Biochemist: The target is an HTH hxlR-type domain-containing protein from the TACK group, with this sequence: MIDLSSKLRFLFGKGVIETIFYIAEFKKAGYYELYRQGFVVSRQAFSGILKVLEENGIAERKLIENRPPRVEYSLTGKGKEIAASLKHLNGIV

The binder is a nanobody, numbered sequentially along its chain, and starts as: QVQLVETGGGLVQPGGSLRLSCTASGFTVSNNVMTWYRQAPGKQRELVAVIGKIDDATNYTDSVRGRFTISRDNTKNMVYLQMNSLKPEDTAVYYCNVYGSGSWGQGTQVTVSS

Backbone model:
Amino acid sequence: MIDLSSKLRFLFGKGVIETIFYIAEFKKAGYYELYRQGFVVSRQAFSGILKVLEENGIAERKLIENRPPRVEYSLTGKGKEIAASLKHLNGIV
Amino acid sequence: QVQLVETGGGLVQPGGSLRLSCTASGFTVSNNVMTWYRQAPGKQRELVAVIGKIDDATNYTDSVRGRFTISRDNTKNMVYLQMNSLKPEDTAVYYCNVYGSGSWGQGTQVTVSS
């Protein structure tokens, strides 16, 4: 019997895989840049996705201290492995 | 039924320009994040450009930034890729798709050679 974790179920939430794929393809992405793609309708829901990705070690957040200051997101090693697995699965189904 | 048909490819000299078109049916391009990918012989398919749903936000890979422009015409349900200052390394089959889709059309061949 396969036991599903809440983390695995989160990955298939609306906009989550699309966000992971975007960061993987462009190597890094800003908050507003990601939000403008429209993977989810609300800014609050989108910020929640990024927070959970960071908290679970899938994405990392870096403060860019230029004018104006902004944050960049990139995938961790774990995040890159997850992105590759999801892309493979997406190509099969 | 969802279909995407790419056209506008051809043979051009370095420094030349081409405009690729993508005709969508079975869905509305304005409701989707739309992409262009390319695949050179013997290489993996790579993302080139994306256009988002909110305010038509665009992004490009570094190899094409400043030379290529993605756009769409929602009244015609079409996506475009304007390619300027073409280089031999841009030679590839170009594909239009919905972001995250694993299904691909025939693509359109672009060949940049003197």

Where do they meet?

Structural biologist: On a mostly helical surface with aromatic residues (F21, Y22, F26, Y35, F39) and charged ones (E18, E25, E33, R36). The nanobody's CDR2 runs along target residues 35 to 38 and reaches Y22, F26 and E33. Its framework L47 rests on E25 and F26, CDR1 touches F39, and CDR3 meets E18, F21, Y22, F39 and N90. All structures and changes in binding here are predicted, not measured.

Biochemist: Is D55->R + A57->Q, in the binder's CDR2, tolerated without loss of affinity?

Structural biologist: Yes, predicted affinity even improves, making this the running best. Q57 keeps alanine's contact with the target's R36 and extends to E33, while binder K53 gains a backbone hydrogen bond with R36. Position 55 trades a salt bridge with R36 for packing against it, despite the like charges. The added contacts may outweigh that repulsion, but this mutant cannot apportion the credit.

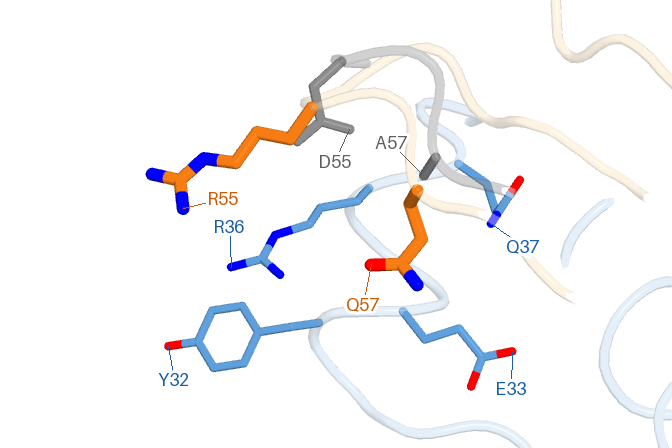
D55->R + A57->Q near target Y32, E33, R36 and Q37, with old side chains gray, new ones orange and target residues blue. Each close-up shows one of several predicted models, with close polar atoms joined by dashes; a bond that most other predictions lack is treated as absent in the text.

Biochemist: Can N59->R, also in CDR2, be regarded as beneficial?

Structural biologist: Yes, it is predicted to help and is carried forward. Asparagine hydrogen-bonds to the target's Y22 and E33 and lies against F26. Arginine packs against all three, forms a salt bridge with E33 and hydrogen-bonds to the K28 backbone. Its length and positive tip seem suited to aromatic rings bordered by an acid.

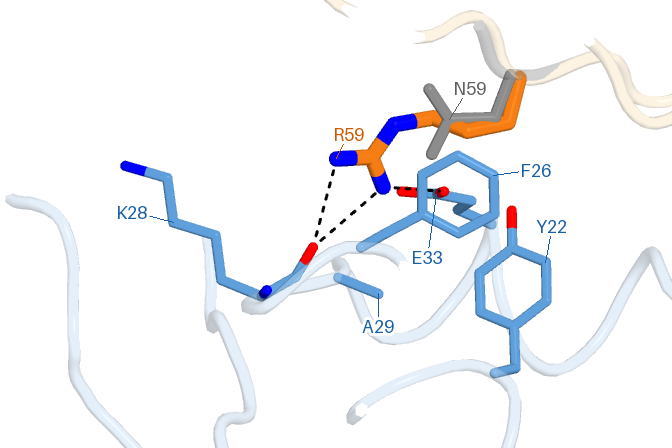
N59->R with target Y22, F26, K28, A29 and E33.

Biochemist: Does V50->I + R59->W weaken the interaction?

Structural biologist: Yes, greatly, by prediction, and no reliable binding pose emerges. Binder V50 in CDR2 and R59 both lean on the target's F26. Enlarging both could crowd it, and tryptophan cannot keep the salt bridge to E33, but either mutation could be responsible.

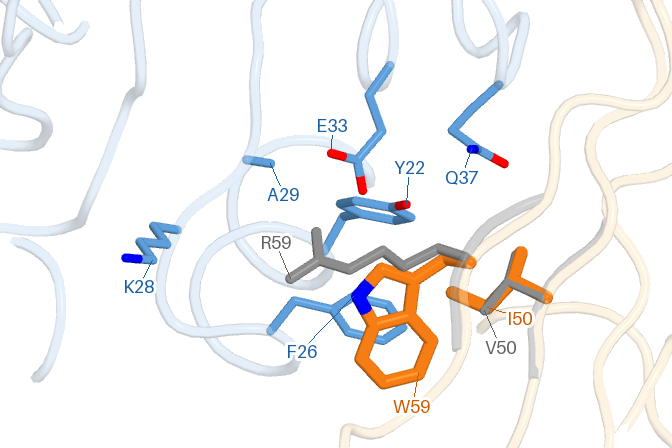
V50->I + R59->W laid onto the earlier design's pose, with target Y22, F26, K28 and E33.

Biochemist: Is N31->D likely to hurt the interaction?

Structural biologist: No, predicted binding stays about the same. Neither side chain at this CDR1 position makes lasting contact with the target, so the new charge presumably has little to act on. The running best keeps N31.

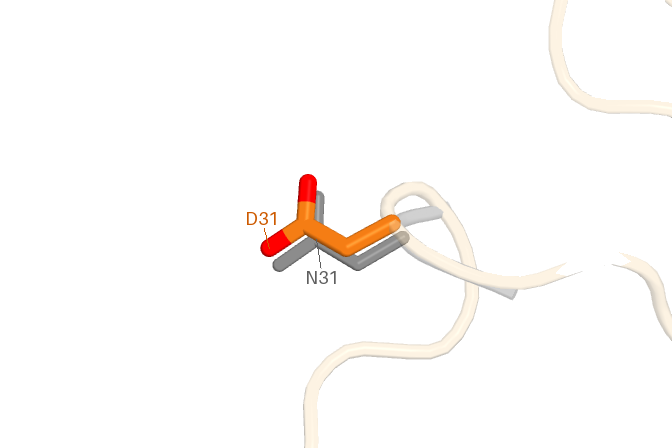
N31->D, with no target residue close enough to draw.

Biochemist: Would the nanobody bind better or worse after I54->D + R59->E?

Structural biologist: Far worse in the prediction, which cannot place it convincingly. I54, in CDR2, normally nestles against the target's Y35, R36 and G38 and shares a backbone hydrogen bond with R36. Aspartate offers little nonpolar surface for that, and glutamate at 59 would face the acidic E33. Both are plausible liabilities.

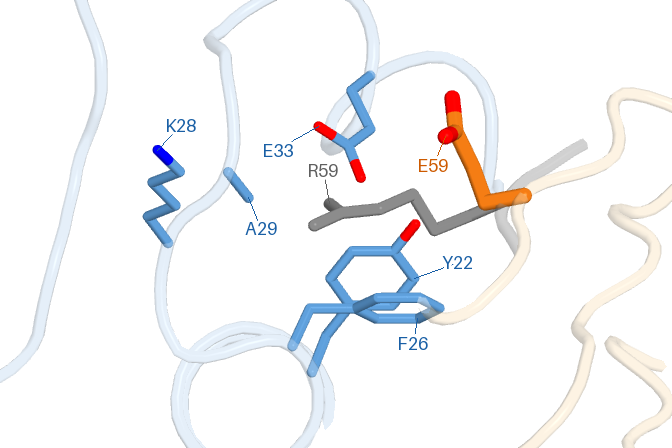
R59->E from this mutant, with target Y22, F26, K28 and E33.

Biochemist: Where does R59->E + Y99->F stand relative to the running best?

Structural biologist: Far behind in predicted binding. E59 still touches the target's F26 and E33, but like charges replace the salt bridge, and the Y22 and K28 contacts disappear. In CDR3, F99 loses tyrosine's hydrogen bond to the target's Y22 backbone, while keeping E18, Y22 and F39 and adding F21. Charge reversal is the likelier culprit, though this pair cannot establish it.

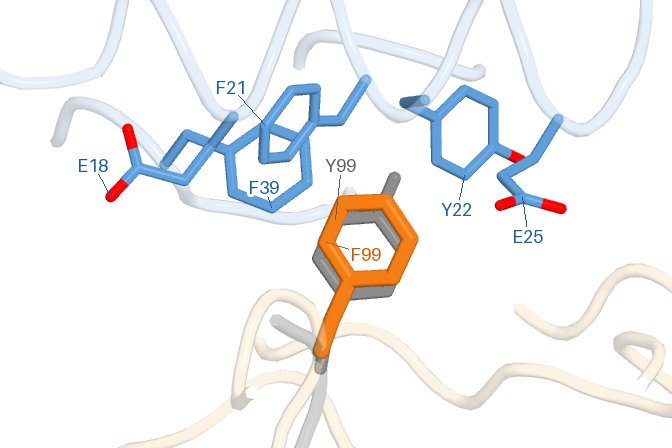
Y99->F from this mutant, with target E18, F21, Y22, E25 and F39.

Biochemist: Is Y99->F + S101->G tolerated without loss of affinity?

Structural biologist: Yes, computed affinity rises, and both mutations join the running best. F99 again gives up the hydrogen bond and packs against the target's E18, F21, Y22 and F39, an aromatic cluster that plausibly suits a plain ring. CDR3 position 101 makes no persistent contact as serine or glycine, although an indirect effect remains possible. This also points to R59->E as the previous mutant's problem.

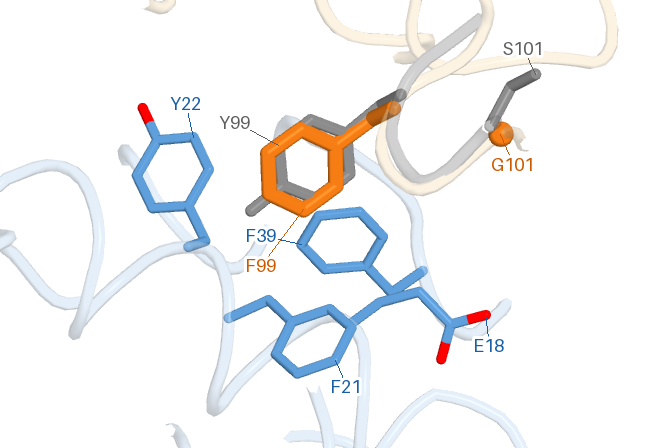
Y99->F + S101->G with target E18, F21, Y22 and F39.

Biochemist: Does I51->V count as beneficial?

Structural biologist: No, it is predicted to be inconsequential, so I51 stays. Either residue at this CDR2 position only grazes the target's Q37. Binder F99 loses its contact with E18, with no evident cost.

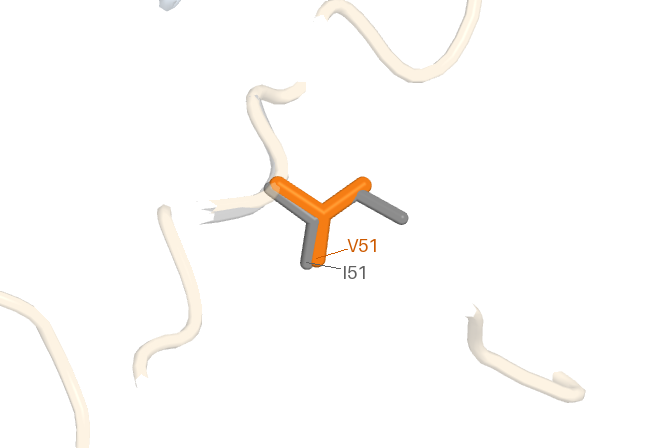
I51->V, with no target residue near enough to show.

Biochemist: Does I54->E weaken the interaction?

Structural biologist: Yes, the modelled loss is large. Glutamate retains the packing and backbone hydrogen bond with the target's R36, but loses Y35 and G38 and forms no salt bridge. Binder Q57 leaves E33 and hydrogen-bonds to R36, and F99 picks up E25, without making up the loss. I infer that position 54 needs nonpolar bulk, even beside an arginine, which also fits the aspartate mutant.

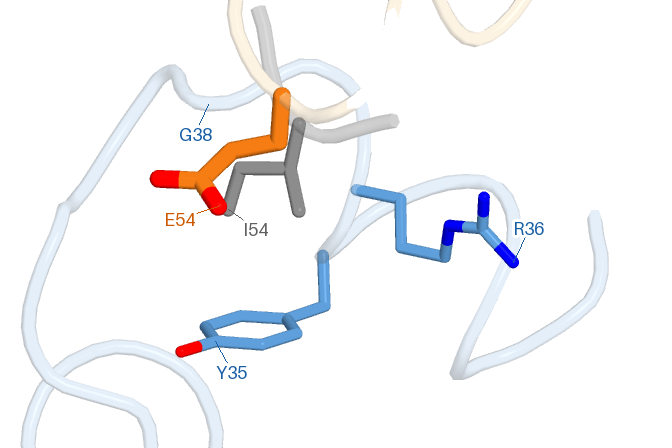
I54->E with target Y35, R36 and G38.

Biochemist: Is Q57->A + R59->N likely to hurt?

Structural biologist: Yes, binding is expected to suffer. Both positions revert to their starting residues. A57 touches the target's R36 but no longer E33. N59 recovers its hydrogen bonds to Y22 and E33, but lacks the salt bridge and the backbone hydrogen bonds that R59 now makes to F26 and K28. The shorter pair seems to grip this patch less fully.

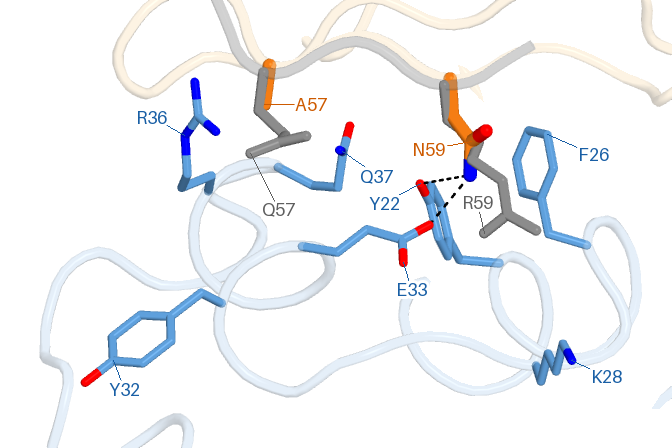
Q57->A + R59->N with target Y22, F26, K28, E33 and R36.

Biochemist: Would binding be better or worse after K53->Q + R59->L?

Structural biologist: Much worse, according to the prediction, with no dependable pose. In the running best, CDR2's K53 pairs its backbone with the target's R36 and Q37, and both packs on G38 and hydrogen-bonds to its backbone. Glutamine could keep the backbone pairing in principle, whereas leucine cannot reproduce R59's polar contacts. Their effects are not separable here.

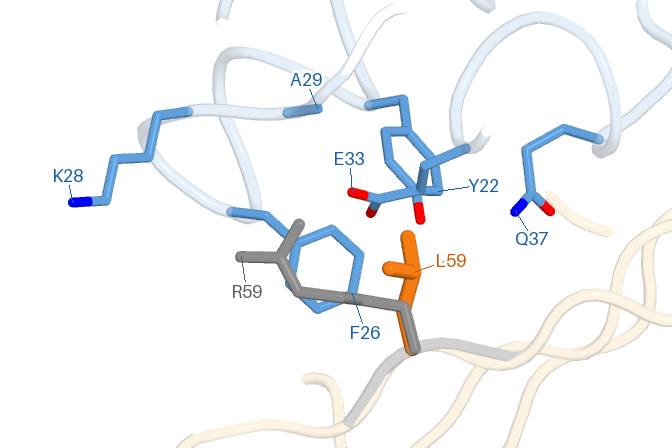
R59->L from this mutant, laid onto the earlier design's pose, with target Y22, F26, K28 and E33.

Biochemist: Where does R59->L alone stand against the running best?

Structural biologist: Far behind in predicted binding, again without a credible pose. Leucine might cover the target's Y22 and F26, but offers nothing to E33 or the nearby backbone, so nonpolar packing alone appears insufficient. This mutation is enough to account for the previous loss, leaving K53->Q unjudged.

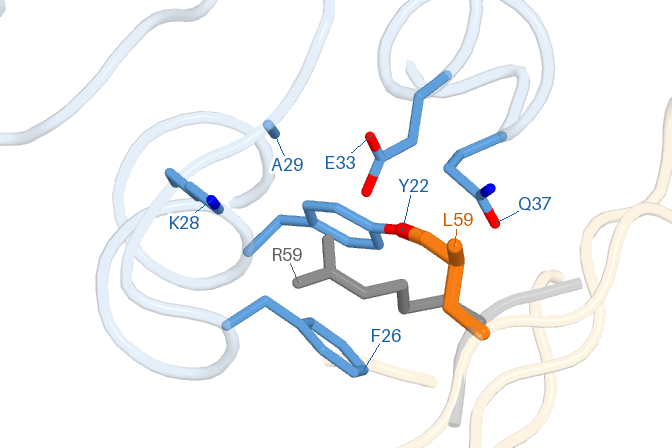
R59->L with target Y22, F26, K28 and E33.

Biochemist: Is Q57->A by itself tolerated without loss of affinity?

Structural biologist: No, predicted affinity falls. Alanine keeps the target's R36 but cannot reach E33. That isolates a contribution from glutamine, probably because a long, neutral, polar side chain can lie against both oppositely charged residues.

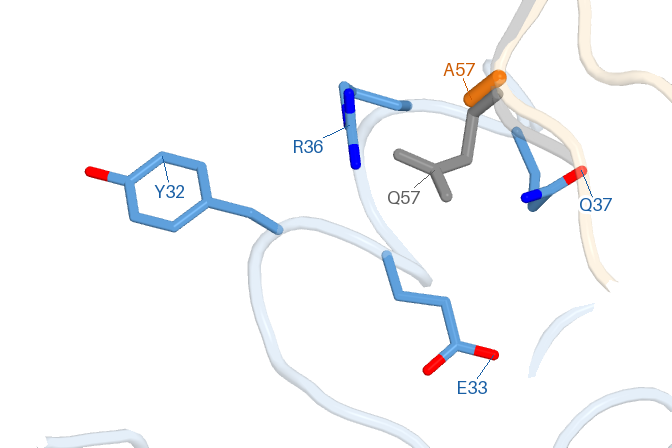
Q57->A with target Y32, E33, R36 and Q37.

Biochemist: Can F99->L be regarded as beneficial?

Structural biologist: No, it is predicted to be strongly detrimental. Leucine still touches the target's F21, Y22 and F39, and swaps E18 for E25. The binder's Y37 also gains packing and a hydrogen bond with E25. However, binder V33 loses target Q37, K53 loses its hydrogen bond to G38, and I54 loses Y35. An aromatic ring at 99 may seat the whole nanobody so that these other contacts form.

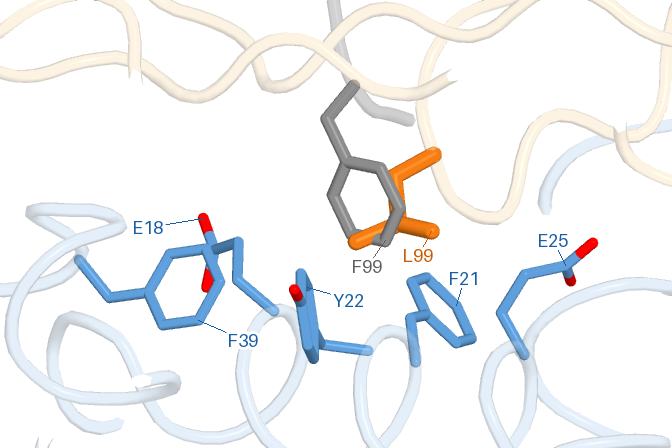
F99->L with target E18, F21, Y22, E25 and F39.

Biochemist: Does K53->M + R59->K weaken the interaction?

Structural biologist: Yes, sharply, in the model. K59 preserves the salt bridge to the target's E33 and the packing on Y22 and F26, but not the backbone hydrogen bonds to F26 and K28. M53 keeps its Q37 pairing and G38 packing, but loses the hydrogen bonds to R36 and G38. These bonds to the target's backbone may matter considerably, though I cannot say which position costs more.

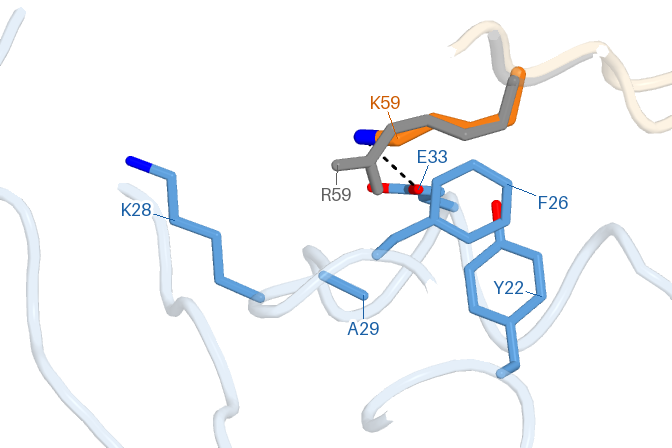
R59->K from this mutant, with target Y22, F26, K28 and E33.

Biochemist: Is I51->A + R59->S likely to hurt?

Structural biologist: Yes, the predicted loss is severe, and the pose becomes uncertain. Serine is probably too short to span the target's Y22, F26 and E33. I51 hardly meets the target, but alanine could loosen the nanobody's own packing under CDR2, so the blame remains open.

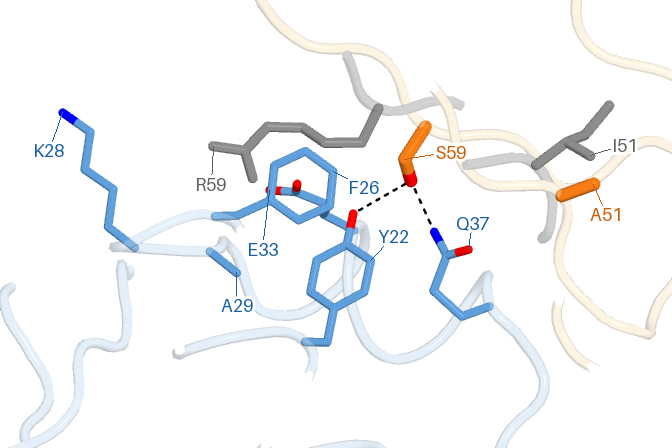
I51->A + R59->S with target Y22, F26, K28, E33 and Q37.

Biochemist: Which design is best overall?

Structural biologist: The one carrying D55->R + A57->Q + N59->R + Y99->F + S101->G. It is predicted to bind far better than the start, with moderate confidence in its interface. Its sequence is: QVQLVETGGGLVQPGGSLRLSCTASGFTVSNNVMTWYRQAPGKQRELVAVIGKIRDQTRYTDSVRGRFTISRDNTKNMVYLQMNSLKPEDTAVYYCNVFGGGSWGQGTQVTVSS

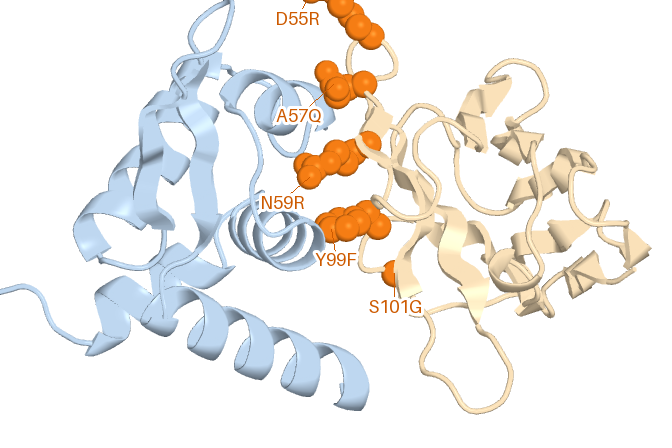
The final complex, with the target pale blue, the binder pale orange and side chains that differ from the start as orange spheres.

Biochemist: So what does this target want from a binder?

Structural biologist: The predictions favor arginine at binder position 59, lying across the target's Y22 and F26, pairing with E33 and hydrogen-bonding to the backbone. They favor glutamine at 57, spanning E33 and R36, nonpolar isoleucine at 54 against Y35 and G38, and an aromatic ring at 99 among F21, Y22 and F39.

Binder K53's hydrogen bonds along target residues 36 to 38 look worth preserving, as do the supporting contacts of V33, L47, V50 and G100, though none is tested alone. Neither R55 nor G101 has a separately established benefit, and modest changes at 31 and 51 make little difference.

The predictions argue against an acid at 54 or 59, alanine at 57, and leucine at 59 or 99. Every mutant that gives up R59, even for lysine, is predicted to bind worse, although most carry a second mutation.